# Fitting a nanobody to a mussel immunoglobulin-type protein

How do you hold a surface that mixes oily side chains with acids, histidines and exposed backbone? The nonpolar parts favor burial, while any polar group taken out of water needs a new partner. That is the problem posed by our target, an immunoglobulin subtype domain-containing protein from Dreissena polymorpha.

Here is the target: MPSELNFTTTLHSIVILNFTVIAYPEPQPSDYVWKKCDVEESNGHLQCFPLVDEGHFNVSIVDLTSYLTISDFIQHDIGRYVLTVQNGVGNAWNQTFLVVIKGTHYVSSIFS

And here is the starting nanobody: QVQLQESGGGLVQPGGSLRLSCAASGFTFSKFVMYWVRQAPGEGREWVSVISRRGGTIYYADSVKGRFTIARDNVKNTLYLLMDSLKSDDTAVYYCAAFYYDPIIGEVIEHWGQGTQVTVSS

Predicted complex (target, then binder):
């Protein structure tokens, strides 16, 4: 099972990432945390920062699937996106997505 | 003129408490997602906490959960970080940072403060 899914997109496109968790008990909406991470390590570790749903990023959950929508994909959005889900009884799921723009080698950081 | 100004840092003993403030001016504070980010000497920047525009969503780094509290006041245009049970590992410069995606220009607008030093030492 691959630990990372790769997506290639274009500037100003809409990107939708999703992940489904089947678990008992079912995770609550607050148990789903999307983060954006740098494409490369910096100073020997990968920096990841939680995304907050405030327009540019939209997070929704329908049934057991969480969706991250990036409404206008720009250069700053290139990177790794990680969904972490916990169900409160010790089970945890982690799914990573790498999203890049076609024909680019640019690496971005959430703080730059 | 855009400004974020942190205050409230200082020298404190382990187990002590501090309250950091970040005063915003020159932009519409309530449009921005706010972060506290810290940087220890010789290290990269580490996020501490984030709060959504209206305060409805809050996350903490695992290293500070249960000890730190983020809050914002959109009337006073001020971000806060209440820091309890401080440890030596919390020693760092603490920055507030503001992020807003502007759909008109298609870019992320980010503003950073100059930072305030927190030193936890016996």
């Amino acid at each position: 099972m691959p630990s990372e899914l790769n997506f290639t997109t274009t500037l100003h496109s809409i990107v939708i990432l999703n992940f489904t968790v089947i678990a008992y008990p079912e995770p609550q909406p607050s148990d789903y945390v999307w983060k954006k991470c740098d494409v490369e390590e910096s100073n020997g570790h990968l920096q990841c920062f939680p995304l907050v749903d405030e327009g540019h990023f939209n997070v929704s959950i329908v049934d057991l699937t969480s969706y991250l929508t990036i409404s206008d994909f720009i250069q700053h959005d290139i990177g790794r996106y990680v969904l972490t889900v916990q169900n409160g009884v010790g089970n945890a799921w982690n799914q990573t997505f790498l999203v890049v723009i076609k024909g680019t080698h640019y690496v971005s950081s959430i703080f730059s | 003129q855009v400004q974020l100004q942190e205050s409230g840092g200082g020298l404190v003993q382990p187990g002590g408490s501090l309250r950091l403030s970040c005063a915003a001016s020159g932009f519409t504070f309530s449009k921005f997602v706010m972060y506290w980010v810290r940087q220890a000497p010789g290290e990269g920047r580490e996020w501490v906490s984030v709060i959504s525009r209206r305060g409805g969503t809050i996350y903490y780094a695992d290293s500070v959960k249960g000890r730190f509290t983020i809050a914002r006041d959109n009337v006073k245009n001020t971000l806060y970080l209440l820091m309890d049970s401080l440890k030596s590992d919390d020693t760092a410069v603490y920055y507030c940072a503001a992020f807003y995606y502007d759909p008109i220009i298609g870019e992320v607008i980010e503003h950073w403060g100059q930072g305030t030093q927190v030193t936890v030492s016996s």

Numbering runs sequentially along each chain, without an antibody scheme. Every structure, and every verdict on whether binding rises, falls or holds, comes from computation rather than measurement.

At the start, the binder's Tyr35, Trp47 and CDR2 meet the target's stretch from Cys48 to Glu54, while CDR3 reaches the target's His56, Asp72, Ile74, His76 and Phe111. We compare each design with the best so far, which we call the parent sequence.

## Tyrosine 101 to arginine

We begin in CDR3 with tyrosine 101 to arginine, which is predicted to be damaging. The tyrosine rests against the target's His56, Asp72 and Ile74 and hydrogen-bonds to Asp72. You might expect arginine to suit that acid, but the complex cannot be modelled reliably, so its contacts are unknown.

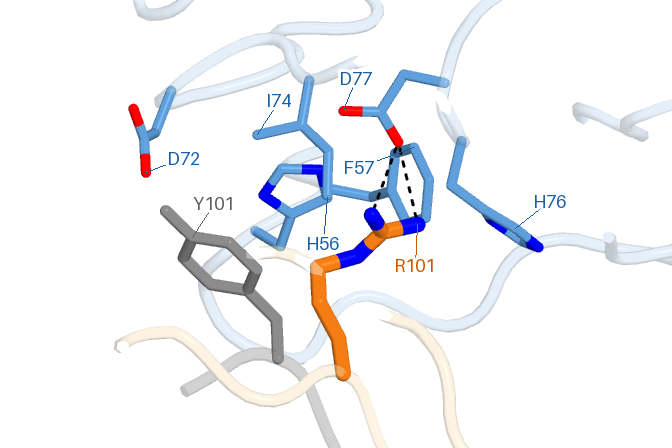
Tyrosine 101 (gray) to arginine (orange), with target residues including His56, Asp72 and Ile74 in blue. The close-ups each come from a single predicted structure, whose polar contacts are dashed; the discussion ignores those that don't recur across predictions.

## Tyrosine 101 to leucine

Changing tyrosine 101 to leucine underperforms badly in silico, again without a trustworthy structure. A leucine side chain cannot hydrogen-bond to the target's Asp72, which may matter when nothing else in the binder holds that acid.

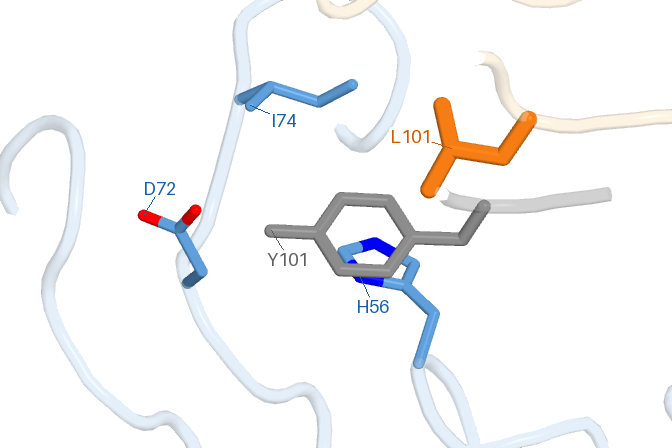
Tyrosine 101 to leucine, beside the target's His56, Asp72 and Ile74.

## Valine 33 to threonine

In CDR1, valine 33 to threonine is predicted to be tolerated, with no gain. Similar in shape, threonine keeps the contact with the target's Val52 and adds a hydrogen bond to Glu54. Meanwhile the binder's Arg45 loses its bond to the target's Phe111 backbone, perhaps offsetting that. We keep valine.

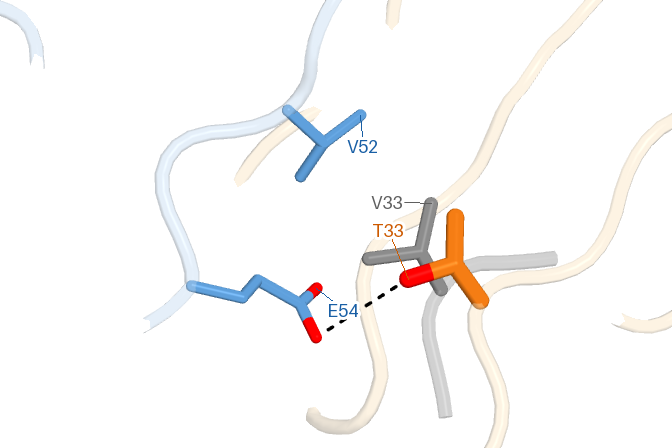
Valine 33 to threonine, with the target's Val52 and Glu54.

## Serine 52 to arginine

In CDR2, serine 52 to arginine is predicted to be severely damaging. Serine sits against the target's Glu54 and hydrogen-bonds to it. Arginine yields no dependable structure, so we can only suspect that its bulk outweighs its attractive charge.

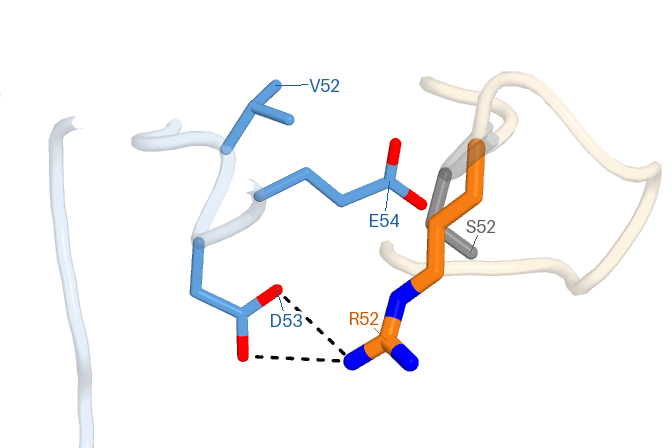
Serine 52 to arginine, near the target's Val52, Asp53 and Glu54.

## Tyrosine 101 to valine and glycine 106 to glutamine

Together, tyrosine 101 to valine and glycine 106 to glutamine roughly match the parent sequence in silico. Valine retains only the contact with the target's His56. Glutamine, where glycine merely grazed the surface, hydrogen-bonds to the target's His12 and Asp72. Position 106 may be taking over the acid, though contacts shift elsewhere too. Neither replacement is kept.

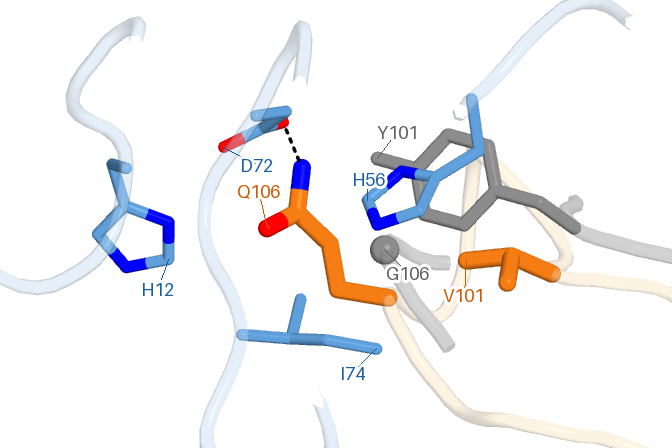
Tyrosine 101 to valine and glycine 106 to glutamine, with the target's His12, His56, Asp72 and Ile74.

## Serine 52 to valine

Serine 52 to valine underperforms by a wide margin in silico. Valine is branched and lacks the hydroxyl that bonds to the target's Glu54. Either could matter, and without a reliable structure we cannot separate them.

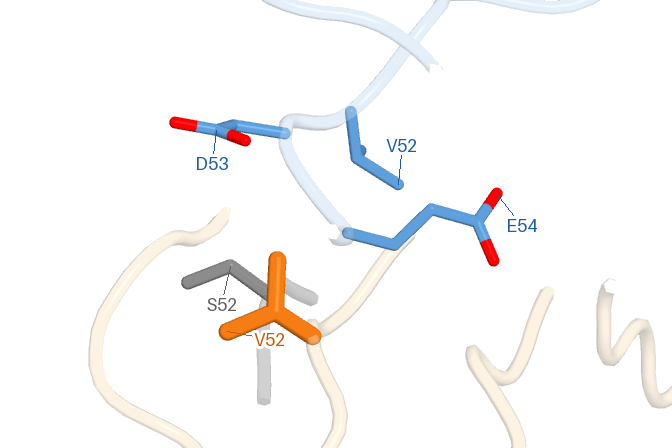
Serine 52 to valine, beside the target's Val52, Asp53 and Glu54.

## Glycine 106 to arginine

Glycine 106 to arginine is predicted to be advantageous. Glycine only brushes the target's Asp72 and Ile74, whereas arginine lies against His12 and forms a salt bridge with Asp72. Reach and positive charge seem to suit this acidic spot. This design becomes the parent sequence.

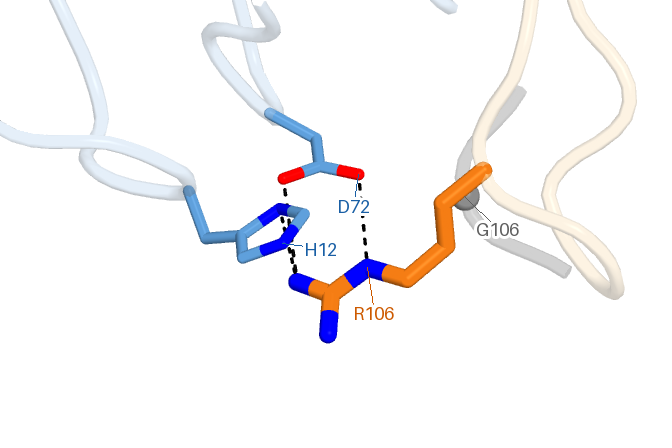
Glycine 106 to arginine, with the target's His12 and Asp72.

## Tyrosine 101 to histidine and glutamate 110 to asparagine

Pairing tyrosine 101 to histidine with glutamate 110 to asparagine outperforms the parent sequence in silico. Histidine touches the target's His56 and Ile74 and hydrogen-bonds to His56, leaving Asp72 to the binder's Arg106. Glutamate scarcely reached the target's His76, and asparagine makes no lasting contact. Removing a negative charge might help near an acidic surface, but we cannot divide the credit. Both replacements go forward.

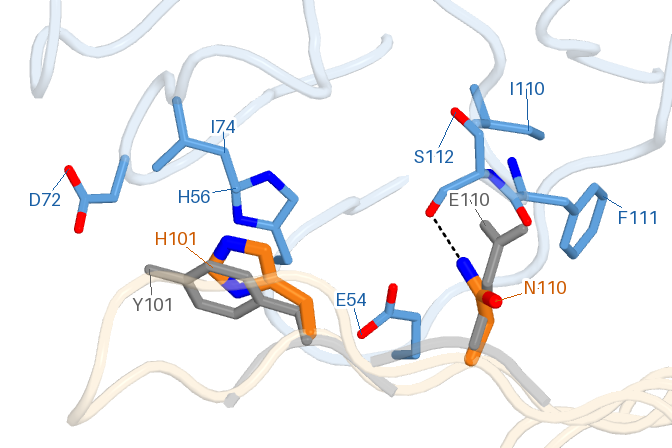
Tyrosine 101 to histidine and glutamate 110 to asparagine, with target residues including His56, Asp72 and Ile74.

## Valine 108 to methionine

Valine 108 to methionine, also in CDR3, underperforms in silico. Both side chains lean on the target's His76, while the binder's Ser52 loses a contact it now has with the target's Val52. Flexible methionine may cost more to hold still, but the local contacts offer no clear explanation.

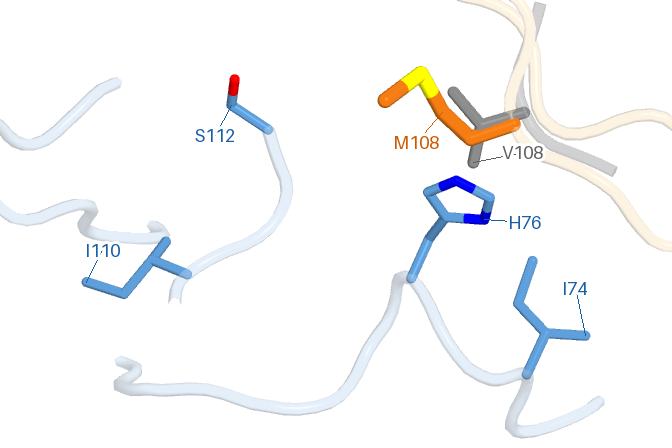
Valine 108 to methionine, among the target's Ile74, His76, Ile110 and Ser112.

## Tyrosine 35 to leucine

The replacement of tyrosine 35 to leucine is predicted to be very damaging. This CDR1 tyrosine touches the target's Phe49 and hydrogen-bonds to the backbone of Pro50. Leucine preserves the nonpolar contact but loses the bond, suggesting that the hydroxyl matters.

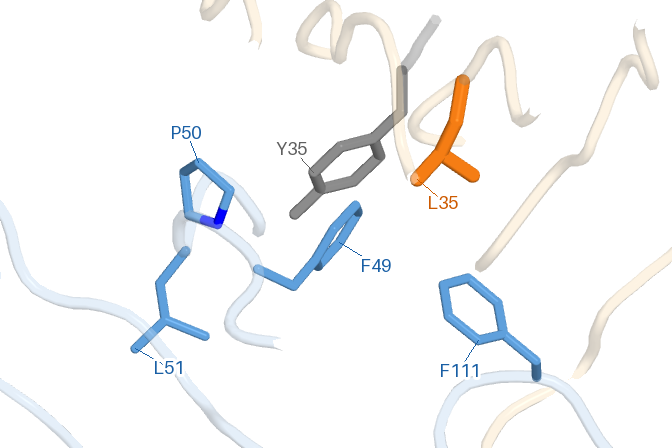
Tyrosine 35 to leucine, near the target's Phe49 and Pro50.

## Tyrosine 35 to valine

Tyrosine 35 to valine also underperforms heavily in silico. Valine still meets the target's Phe49 but cannot bond to Pro50, and added contacts from the binder's Arg45 and Val50 do not compensate. A simple hydrophobic side chain is apparently insufficient here.

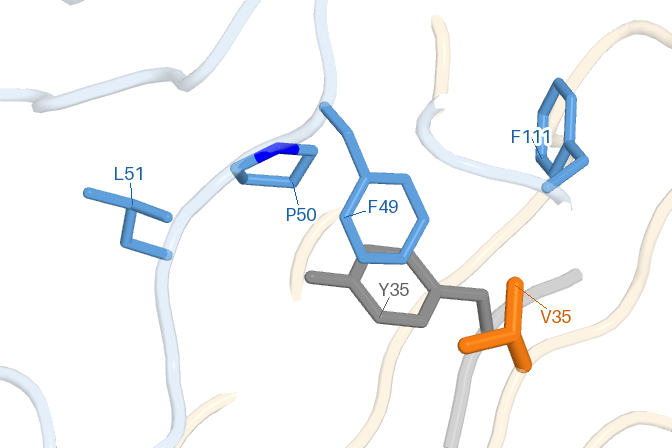
Tyrosine 35 to valine, with the target's Phe49, Pro50 and Phe111.

## Arginine 106 to serine

Taking arginine 106 to serine is predicted to be highly damaging. Serine hydrogen-bonds to the target's Asp72, but the salt bridge and the contact with the target's His12 disappear. A short, neutral donor seems a poor substitute for a long, charged one.

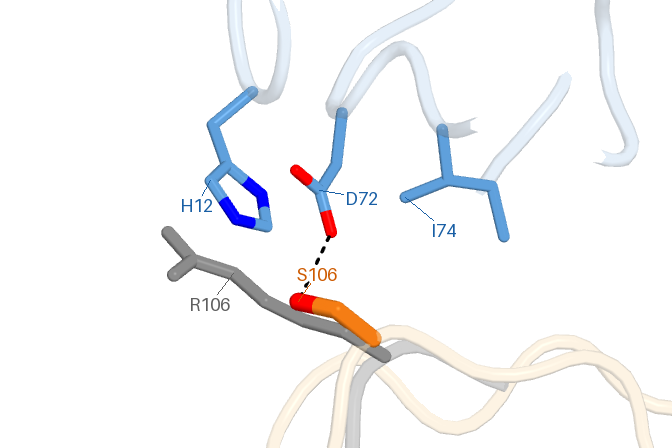
Arginine 106 to serine, beside the target's His12, Asp72 and Ile74.

## Phenylalanine 99 to tyrosine

Phenylalanine 99 to tyrosine outperforms the parent sequence in silico. By now this CDR3 phenylalanine has no consistent partner, and tyrosine only skims the target's Phe57. Farther away, the binder's Trp47 gains contact with the target's Lys35, and the binder's Asp62 hydrogen-bonds to the target's Gln86. The nanobody may settle differently, since local contacts do not explain the gain. We carry Tyr99 forward.

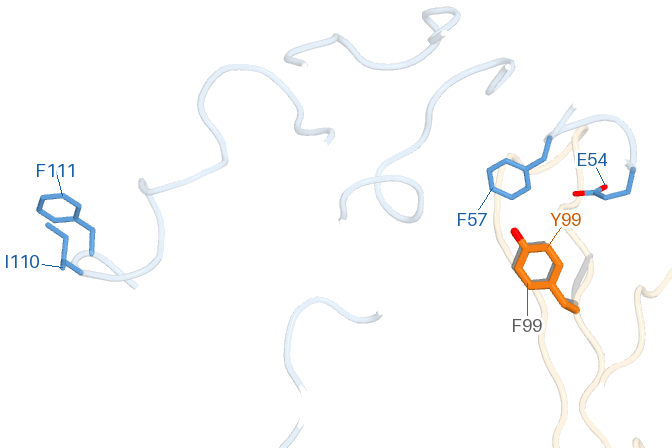
Phenylalanine 99 to tyrosine, with the target's Glu54, Phe57, Ile110 and Phe111.

## Serine 52 to leucine

Serine 52 to leucine is predicted to be strongly damaging. Serine touches the target's Val52, and leucine reaches both Val52 and Glu54. But among several shifts elsewhere, the binder's Tyr35 loses its bond to the target's Pro50 backbone. Extra bulk plausibly pushes the interface out of register.

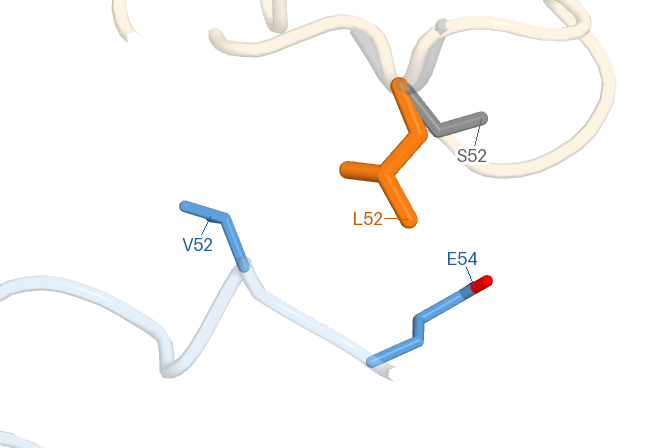
Serine 52 to leucine near the target's Val52 and Glu54, with the old binder superimposed on the new pose.

## Serine 52 to arginine and tyrosine 99 to arginine

Combining serine 52 to arginine with tyrosine 99 to arginine greatly underperforms in silico. Arg52 trades the target's Val52 for Glu54. Arg99 meets the target's Phe49 and Phe111 and hydrogen-bonds to His76 and the Ile110 backbone. Yet the binder's Tyr35 again loses its backbone bond, and framework contacts with the target's Phe49 and Lys35 go too. Those losses may dominate, though we cannot apportion blame between the replacements.

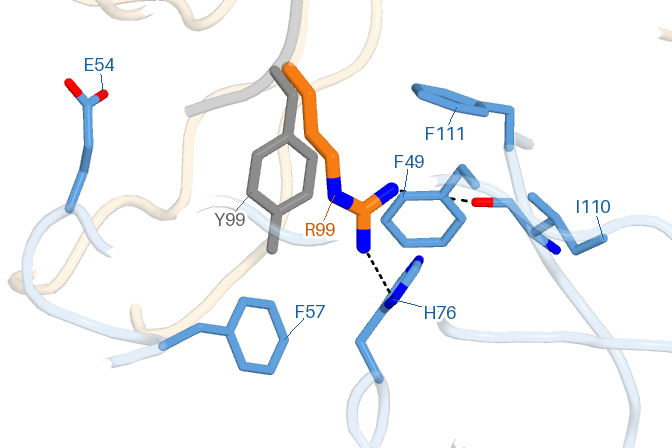
Tyrosine 99 to arginine, with target residues including Phe49, His76, Ile110 and Phe111.

## Tyrosine 59 to phenylalanine

Tyrosine 59 to phenylalanine is predicted to be tolerated, leaving binding about level. Either ring in this CDR2 position covers the target's Val33 and Val52, so the hydroxyl looks dispensable. The parent sequence stays unchanged.

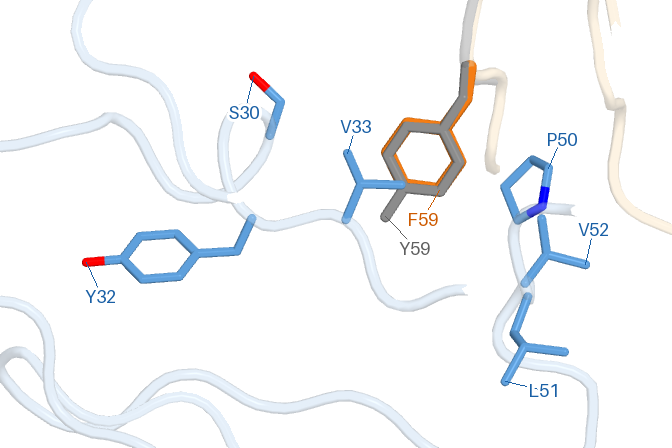
Tyrosine 59 to phenylalanine, near the target's Val33, Pro50 and Val52.

## What this target wants from a binder

The best design carries phenylalanine 99 to tyrosine, tyrosine 101 to histidine, glycine 106 to arginine and glutamate 110 to asparagine. It far outperforms the start in silico, and its interface is predicted with confidence.

Here is its sequence: QVQLQESGGGLVQPGGSLRLSCAASGFTFSKFVMYWVRQAPGEGREWVSVISRRGGTIYYADSVKGRFTIARDNVKNTLYLLMDSLKSDDTAVYYCAAYYHDPIIREVINHWGQGTQVTVSS

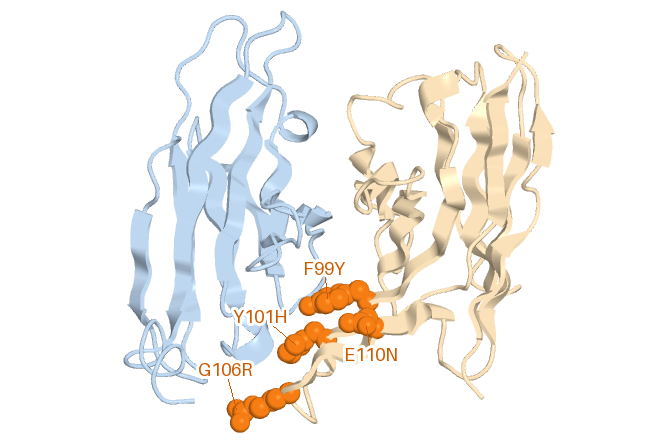
The final complex, with the target pale blue, the binder pale orange and side chains that differ from the start as orange spheres.

The predictions favor nonpolar cover for the target's Phe49, Pro50 and Val52, supplied by the binder's Val33, Val37, Trp47, Val50 and an aromatic ring at 59. Around that patch they favor well-placed polar partners: tyrosine at 35 for the target's Pro50 backbone, Arg53 beside the target's Glu54, and arginine at 106 for the target's Asp72 and His12.

Elsewhere in CDR3, they prefer tyrosine at 99, compact valine at 108, and histidine at 101 together with asparagine at 110, once Arg106 is present. They argue against enlarging the binder's Ser52, making position 35 aliphatic, or removing Tyr101 without another partner for the target's Asp72. In these models, extra contacts seem to be worth little when they come at the expense of the bond from the binder's Tyr35 to the target's backbone.